Side-chain replacements in a nanobody against a HigB domain protein

The starting design is a 117-residue nanobody, modelled with all three CDR loops against a bacterial toxin-antitoxin protein annotated as containing a HigB domain. Every structure and binding outcome discussed here is a computational prediction, not a measurement.

Target sequence: MHIIARKTLIEFAEKYPDAKAPLKRWWTVCRKNNFGSFAELKRTFGSADIVLNCLIFNIGEGKYRLVARVNFTAYRLWIKYILPHKAYEKLNLREDEKCQ

Starting nanobody: QVQLQESGGGLVQAGGSLRLSCAASGSISSDDDMGWYRQAPGKQRELVAVINPEEINYADSVKGRFTISRDNAKNTVYLQMDSLRPEDTAVYYCNAYDYEYTFQSYWGQGTQVTVSS

Here is the predicted structure of the unmutated complex.
Amino acid sequence: MHIIARKTLIEFAEKYPDAKAPLKRWWTVCRKNNFGSFAELKRTFGSADIVLNCLIFNIGEGKYRLVARVNFTAYRLWIKYILPHKAYEKLNLREDEKCQ
Amino acid sequence: QVQLQESGGGLVQAGGSLRLSCAASGSISSDDDMGWYRQAPGKQRELVAVINPEEINYADSVKGRFTISRDNAKNTVYLQMDSLRPEDTAVYYCNAYDYEYTFQSYWGQGTQVTVSS
């Protein structure tokens, strides 16, 4: 998968050092695979969800959430948010124009 | 585990050009970020340009005047600086981010660019 808006990833890893190892694992899997559908992706990321055009990944055993807009045709992930679980619960992704 | 060496800084008249180079050694891949930041006296370090396989980003203040490029065979990033202005005077730092091994930033020692009026 092509990974776009990498600044969000770098900034979060600097702020939350315990996120580095799980984000590195997420990075490695996404860079080594091209997922053509959510069904293909979910076979690798069993706890992933989808809301509109946004994928939601569990990072660090559910401590963090990574939200990315996906284009399965172009094999692109555009990182929108990386948040602690509590901050993620305050999002309304169905009303988020970036997920539409 | 990544070492960055800048070159090409110096003194130039306003309206002139410089080309900065940064050679990377160690475990850096073509998939990683490479770029340039700058710091003028009394100011915070600011992004100038960054390049990876997916995107190139410029600071608004240099857009149209500066061009970043990368030679993956040499692990070297370049900053072509045209139409230089006195406000471009700063120490320019090479930067790389390693996603595969260390998941962290690396910085060069910096090279001085001075633009005289």

Numbering is sequential along each chain, without an antibody numbering scheme. In CDR1, Asp31 and Asp33 form salt bridges to target Arg6. In CDR2, Asn52 rests against that arginine, while Glu54 and Glu55 hydrogen-bond to target His2 and the backbone of target Ala5. CDR3 lays Tyr97, Tyr99 and Phe103 on a helical surface, with backbone hydrogen bonds from Glu100 and Tyr101 to target Lys24.

Each candidate alters the nanobody and is compared with the working design, the best so far.

1. Tyr97 in CDR3 rests on target Ile10. What does p.Tyr97Pro do? Result: predicted binding is reduced. Proline only grazes Ile10, and although some contacts appear elsewhere, the Asp31 salt bridge to target Arg6 is lost. Proline may cover Ile10 too poorly, or constrain the base of the loop.

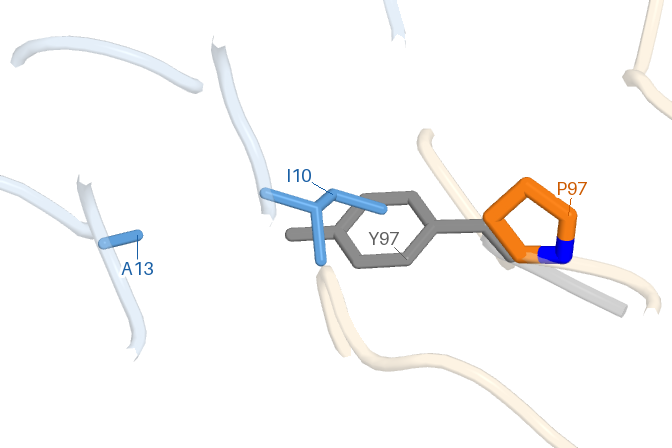
The replacement p.Tyr97Pro near target Ile10 and Ala13, with the old side chain gray, the new one orange and target residues blue. Throughout, dashed lines are the polar contacts of just the one model drawn; the discussion ignores those that don't recur across predictions.

2. Tyr99 in CDR3 packs against target Arg6, Leu9, Ile10 and Trp27. How does p.Tyr99Gln fare? Result: the predicted effect is strongly negative, and the nanobody cannot be placed reliably. A flexible amide is probably a poor substitute for a ring on this largely nonpolar patch.

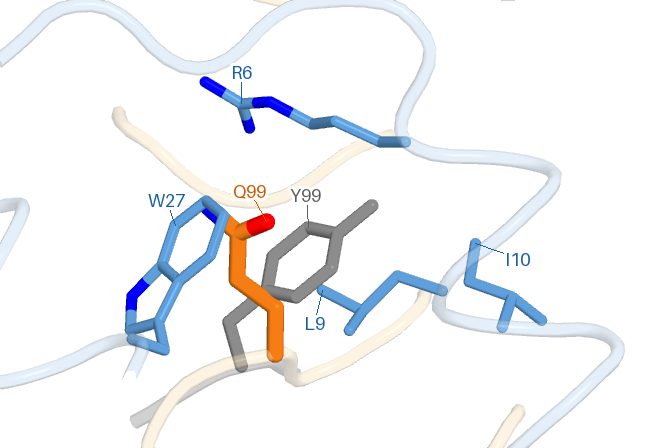
The replacement p.Tyr99Gln, laid onto the earlier pose, with target Arg6, Leu9, Ile10 and Trp27.

3. Pro53 in CDR2 only brushes target Arg6. What follows from p.Pro53Ile? Result: it is expected to hurt greatly, leaving no dependable pose. So faint a contact cannot explain this; proline may instead shape the loop for its interacting neighbors.

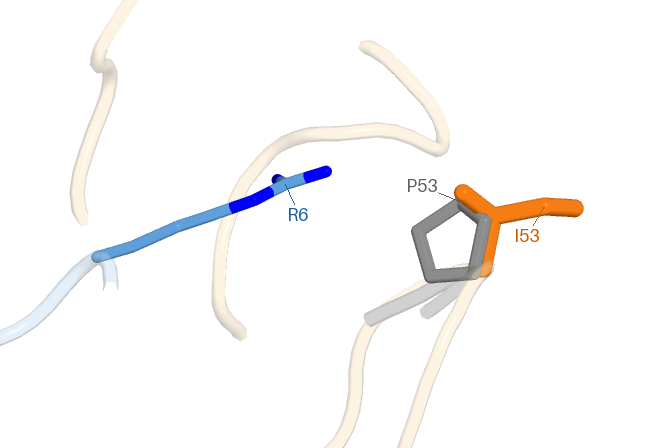
The replacement p.Pro53Ile, laid onto the earlier pose, beside target Arg6.

4. Phe103 in CDR3 lies against target Leu9, Ala13, Lys20, Leu23 and Lys24. What about p.Phe103Gly? Result: it is predicted to destabilize the complex severely, and the binding arrangement becomes uncertain. Glycine presumably leaves bare the nonpolar side chains and lysine stems that the ring covered.

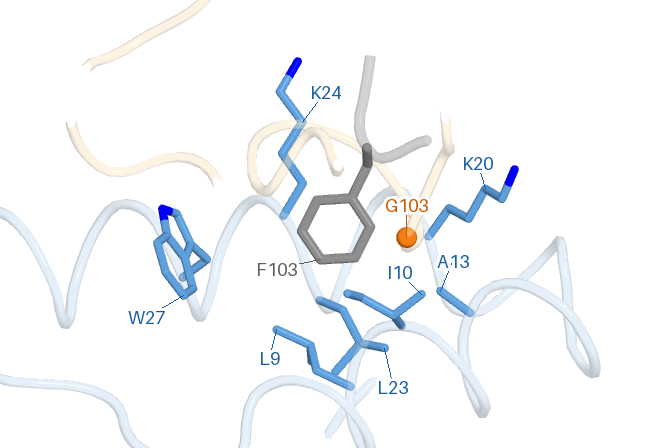
The replacement p.Phe103Gly, laid onto the earlier pose, among target residues including Leu9, Ala13, Lys20, Leu23 and Lys24.

5. Return to Pro53, at the fringe of target Arg6. How does the small, polar option p.Pro53Ser compare? Result: predicted binding is sharply reduced, with no trustworthy placement. Since serine and isoleucine both do badly, proline's backbone constraint is a likelier explanation than size or polarity.

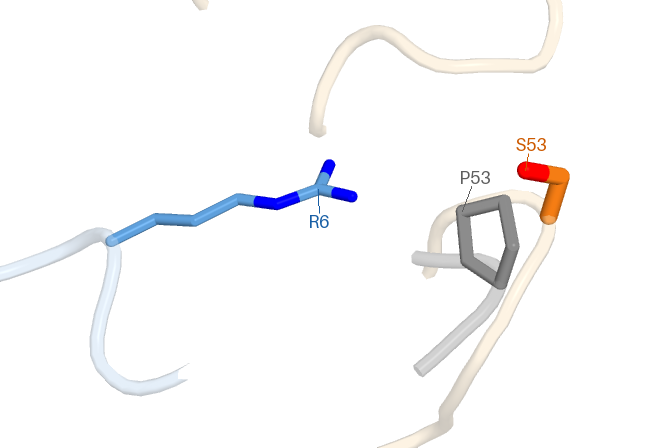
The replacement p.Pro53Ser beside target Arg6.

6. Tyr99 meets target Arg6, Leu9, Ile10 and Trp27. What happens when p.Tyr99Phe removes its hydroxyl? Result: predicted binding is improved, and this becomes the working design. The ring keeps the same partners, while Glu54 gains contact with target Ile4 and Phe103 leaves target Leu9. The patch probably suits a ring with no polar group to bury.

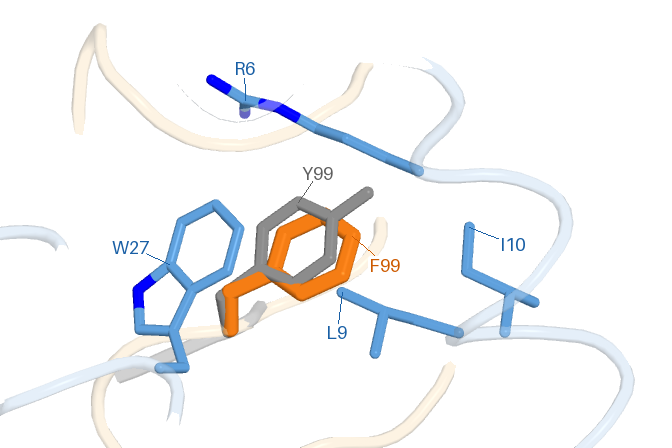
The replacement p.Tyr99Phe with target Arg6, Leu9, Ile10 and Trp27.

7. Ser105 in CDR3 makes glancing contact with target Glu14. What is the effect of p.Ser105Asn? Result: it is expected to hurt. Asparagine skims both Glu14 and target Ile10, and these faint contacts offer no clear explanation.

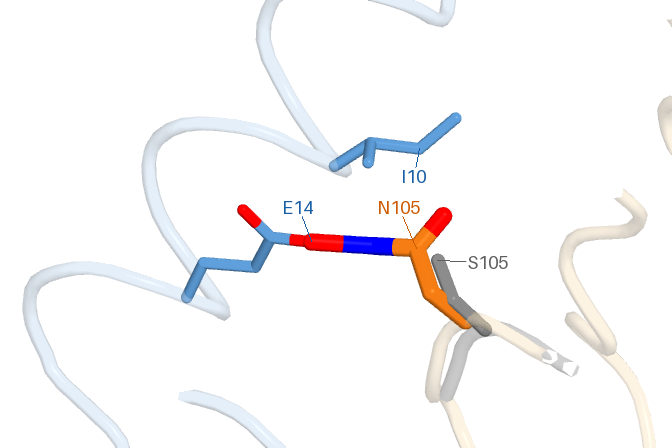
The replacement p.Ser105Asn near target Ile10 and Glu14.

8. Phe103 now rests on target Ala13, Lys20, Leu23, Lys24 and Trp27. Where does p.Phe103Gln lead? Result: the predicted effect is strongly negative, with no reliable docking. Glutamine offers length, but likely lacks the broad nonpolar face this site favors.

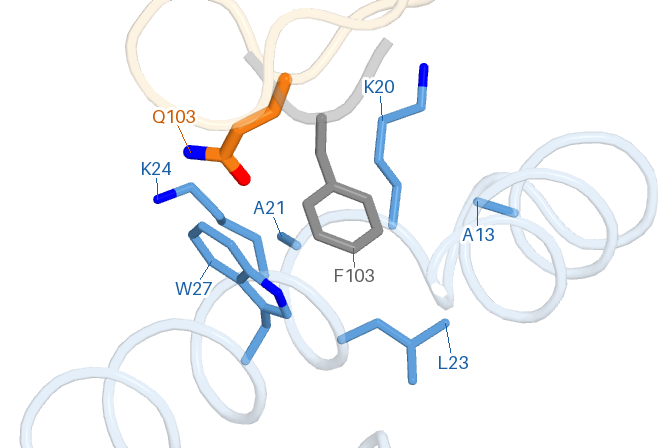
The replacement p.Phe103Gln among target residues including Ala13, Lys20, Leu23, Lys24 and Trp27.

9. Asp31 forms salt bridges to target Arg6 and target Arg31, plus a backbone hydrogen bond to Arg6; Phe99 covers target Arg6, Leu9, Ile10 and Trp27. What does p.Asp31Tyr + p.Phe99Trp do? Result: the pair is predicted to destabilize the complex greatly, and no convincing pose emerges. Lost charge, added bulk or both could be responsible, so neither replacement can be singled out.

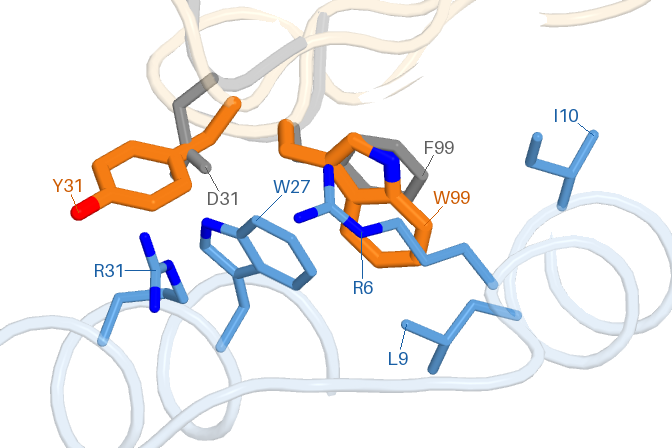
The pair p.Asp31Tyr + p.Phe99Trp, laid onto the earlier pose, with target Arg6, Leu9, Ile10, Trp27 and Arg31.

10. Consider Phe99 alone, on target Arg6, Leu9, Ile10 and Trp27. How does p.Phe99Pro fare? Result: predicted binding is greatly reduced, and the pose is unresolved. Proline probably cannot span the patch and may also bend CDR3.

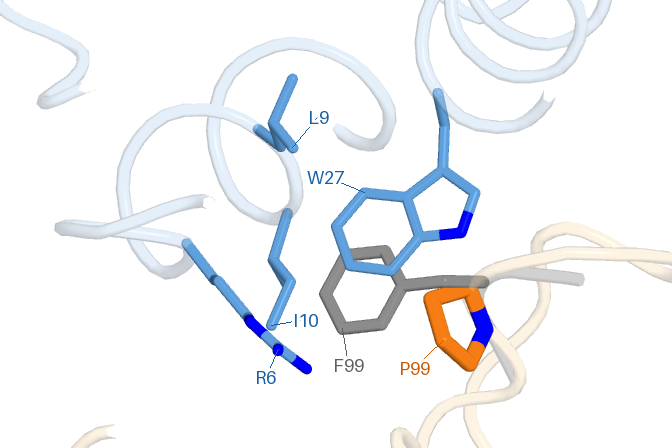
The replacement p.Phe99Pro, laid onto the earlier pose, with target Arg6, Leu9, Ile10 and Trp27.

11. Phe103 sits among target Ala13, Lys20, Leu23, Lys24 and Trp27. What comes of adding a hydroxyl through p.Phe103Tyr? Result: it is expected to hurt badly, with no credible placement. The site may have neither room nor a hydrogen-bond partner for the hydroxyl, so an aromatic ring alone seems insufficient.

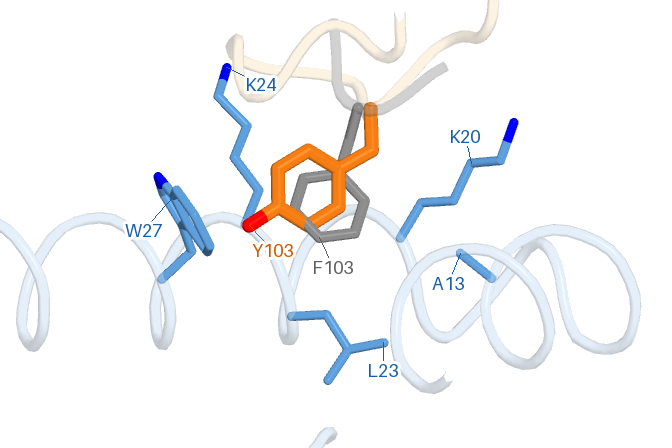
The replacement p.Phe103Tyr, laid onto the earlier pose, with target Ala13, Lys20, Leu23, Lys24 and Trp27.

12. Back at Phe99, against target Arg6, Leu9, Ile10 and Trp27, what does p.Phe99Asn bring? Result: the predicted effect is strongly negative, and the nanobody's position is uncertain. Like glutamine, asparagine probably puts polar atoms where nonpolar packing is favored.

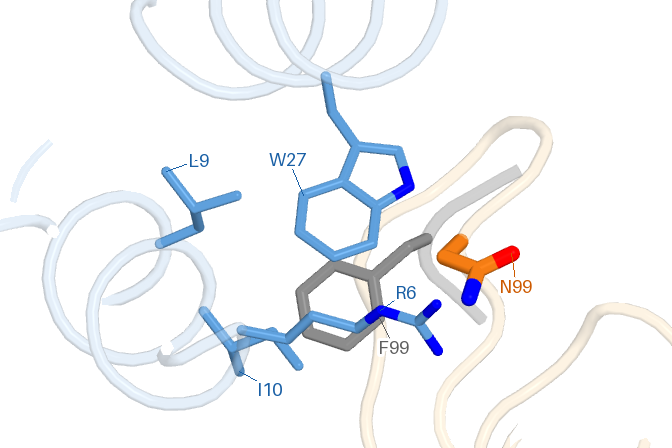
The replacement p.Phe99Asn with target Arg6, Leu9, Ile10 and Trp27.

13. Tyr97 still lies on target Ile10. What about p.Tyr97Val? Result: predicted binding is essentially unchanged, and the working design keeps tyrosine. Valine also packs on Ile10, suggesting that a ring is unnecessary here. Elsewhere, gains and losses may cancel: Thr102 adds a backbone hydrogen bond to target Lys20, while Asp31 loses its salt bridge to target Arg6.

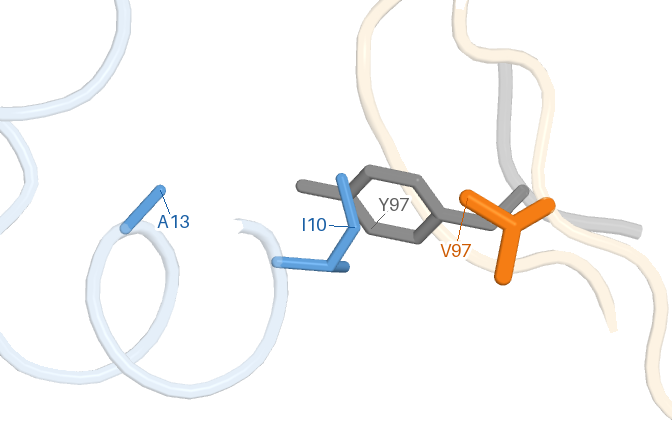
The replacement p.Tyr97Val near target Ile10 and Ala13.

14. Asp31 pairs with target Arg6 and target Arg31, and its backbone also bonds to Arg6. What does p.Asp31Val do? Result: predicted binding is sharply reduced. Valine holds no consistent contact with the target. A branched, uncharged side chain probably suits this positive region poorly and may shift CDR1.

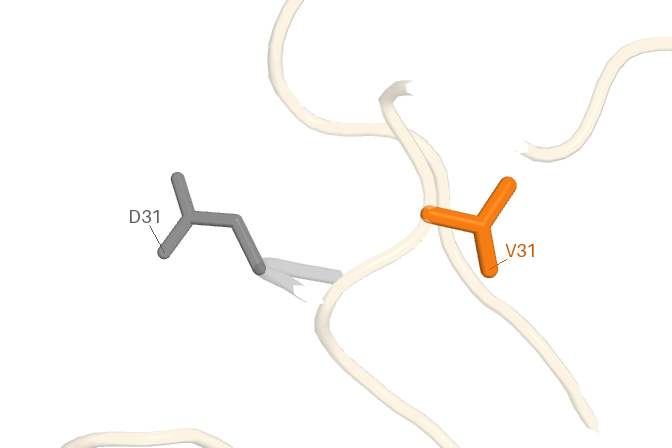
The replacement p.Asp31Val, with the old binder laid onto the new pose and no target residue near enough to draw.

15. Take Tyr97 again, resting on target Ile10. How does p.Tyr97Leu compare? Result: it is predicted to stabilize the complex and is carried forward alongside Phe99. Leucine packs on target Lys7 as well as Ile10. Glu54 trades its contact with target Ile4 for a salt bridge to target Arg31, Thr102 bonds through its backbone to target Lys20, and Phe103 regains target Leu9. Leucine plausibly fits the lysine's hydrocarbon stem better than shorter valine and proline or flat tyrosine.

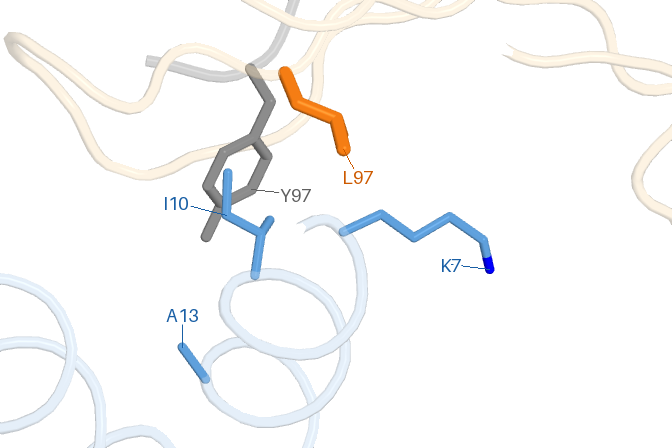
The replacement p.Tyr97Leu near target Lys7, Ile10 and Ala13.

16. Phe99 contacts target Arg6, Leu9, Ile10 and Trp27. What follows from the aliphatic option p.Phe99Ile? Result: the predicted effect is negative. Isoleucine keeps these partners except Leu9, and Phe103 loses target Trp27. Nonpolar character seems to preserve the pose, but the broader ring probably fills the site better.

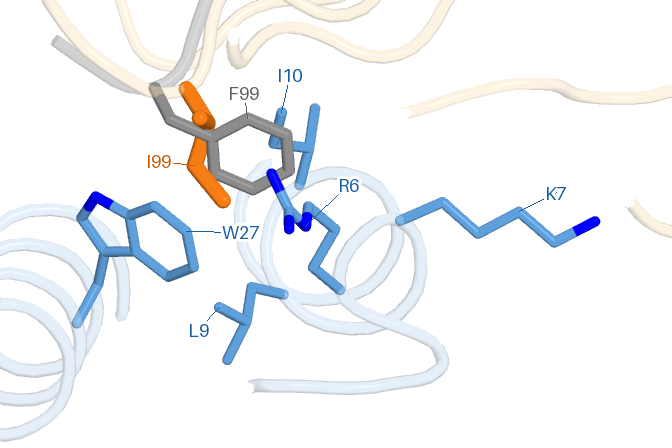
The replacement p.Phe99Ile with target Arg6, Lys7, Leu9, Ile10 and Trp27.

17. Thr102 in CDR3 hydrogen-bonds through its backbone to target Lys20. What happens with the similarly shaped p.Thr102Val? Result: it is expected to hurt greatly. The backbone bond survives, so the contacts leave this unexplained. Threonine's hydroxyl may support the loop or favor its exposure to water.

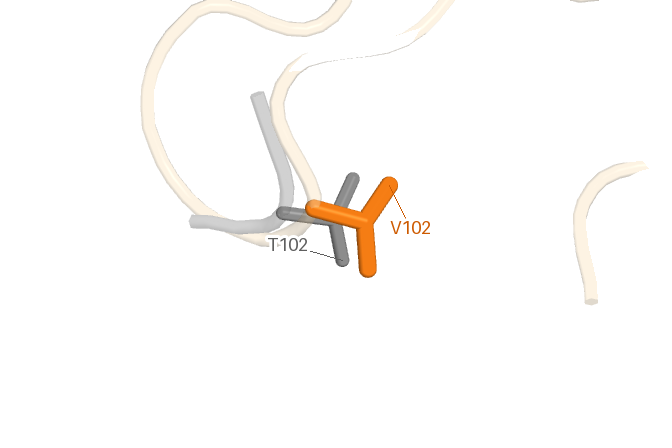
The replacement p.Thr102Val, with no target residue near enough to draw.

18. Leu97 packs on target Lys7 and Ile10, while Asp98 only grazes Ile10. What does p.Leu97Met + p.Asp98Glu do? Result: predicted binding is improved, and both replacements enter the working design. Met97 and Glu98 keep their predecessors' contacts, while the Glu54 salt bridge to target Arg31 and some packing by Phe99 and Phe103 disappear. The contacts do not explain the gain, and neither replacement can be credited alone.

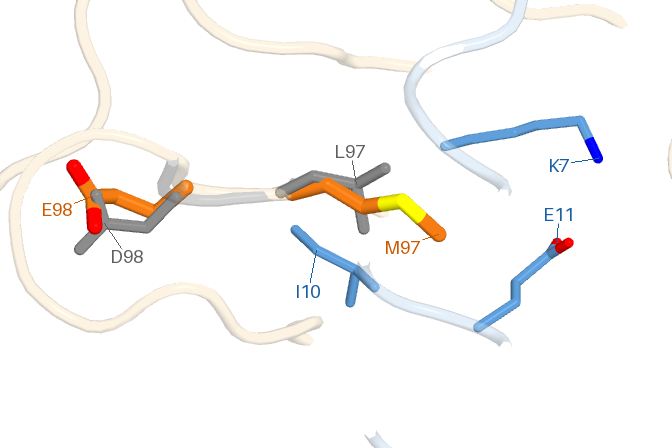
The pair p.Leu97Met + p.Asp98Glu near target Lys7, Ile10 and Glu11.

The best design overall is candidate 18, which differs from the start by p.Tyr97Met + p.Asp98Glu + p.Tyr99Phe. Its predicted binding is greatly improved over the starting design, and its interface is modelled with confidence.

Final nanobody: QVQLQESGGGLVQAGGSLRLSCAASGSISSDDDMGWYRQAPGKQRELVAVINPEEINYADSVKGRFTISRDNAKNTVYLQMDSLRPEDTAVYYCNAMEFEYTFQSYWGQGTQVTVSS

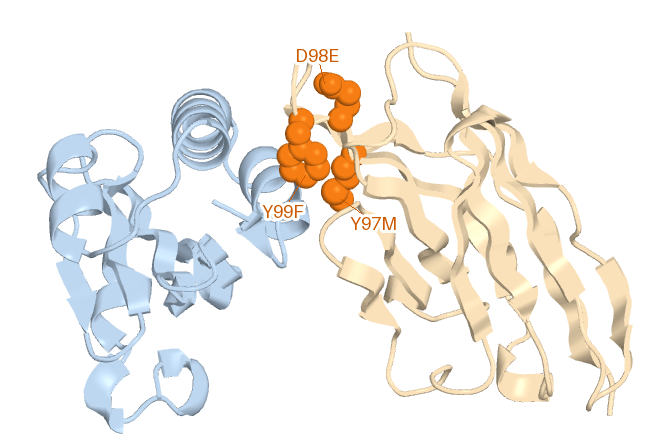
The whole final complex, with the target pale blue, the nanobody pale orange and side chains that differ from the start as orange spheres.

What does this target want from a binder? The predictions favor nonpolar CDR3 packing on its helices: Phe99 against target Arg6, Ile10 and Trp27, and Phe103 against target Leu9, Ile10, Lys20, Leu23, Lys24 and Trp27. Position 97 does best with a longer aliphatic side chain on target Lys7 and Ile10, either leucine or methionine, the latter tested only with Glu98.

Around this core, the favored design has polar contacts. Asp33 forms a salt bridge to target Arg6, and Asp31 holds that arginine through its backbone, though its own salt bridges are gone. Glu54 and Glu55 engage the target's N-terminal segment, and the backbones of Tyr101 and Thr102 bond to target Lys24 and Lys20.

The predictions argue against amides at 99 and 103, proline at 97 or 99, isoleucine at 99, glycine or tyrosine at 103, and asparagine at 105. They also favor keeping Asp31, Pro53 and Thr102, whose replacement costs far more than their side-chain contacts in the final design would suggest.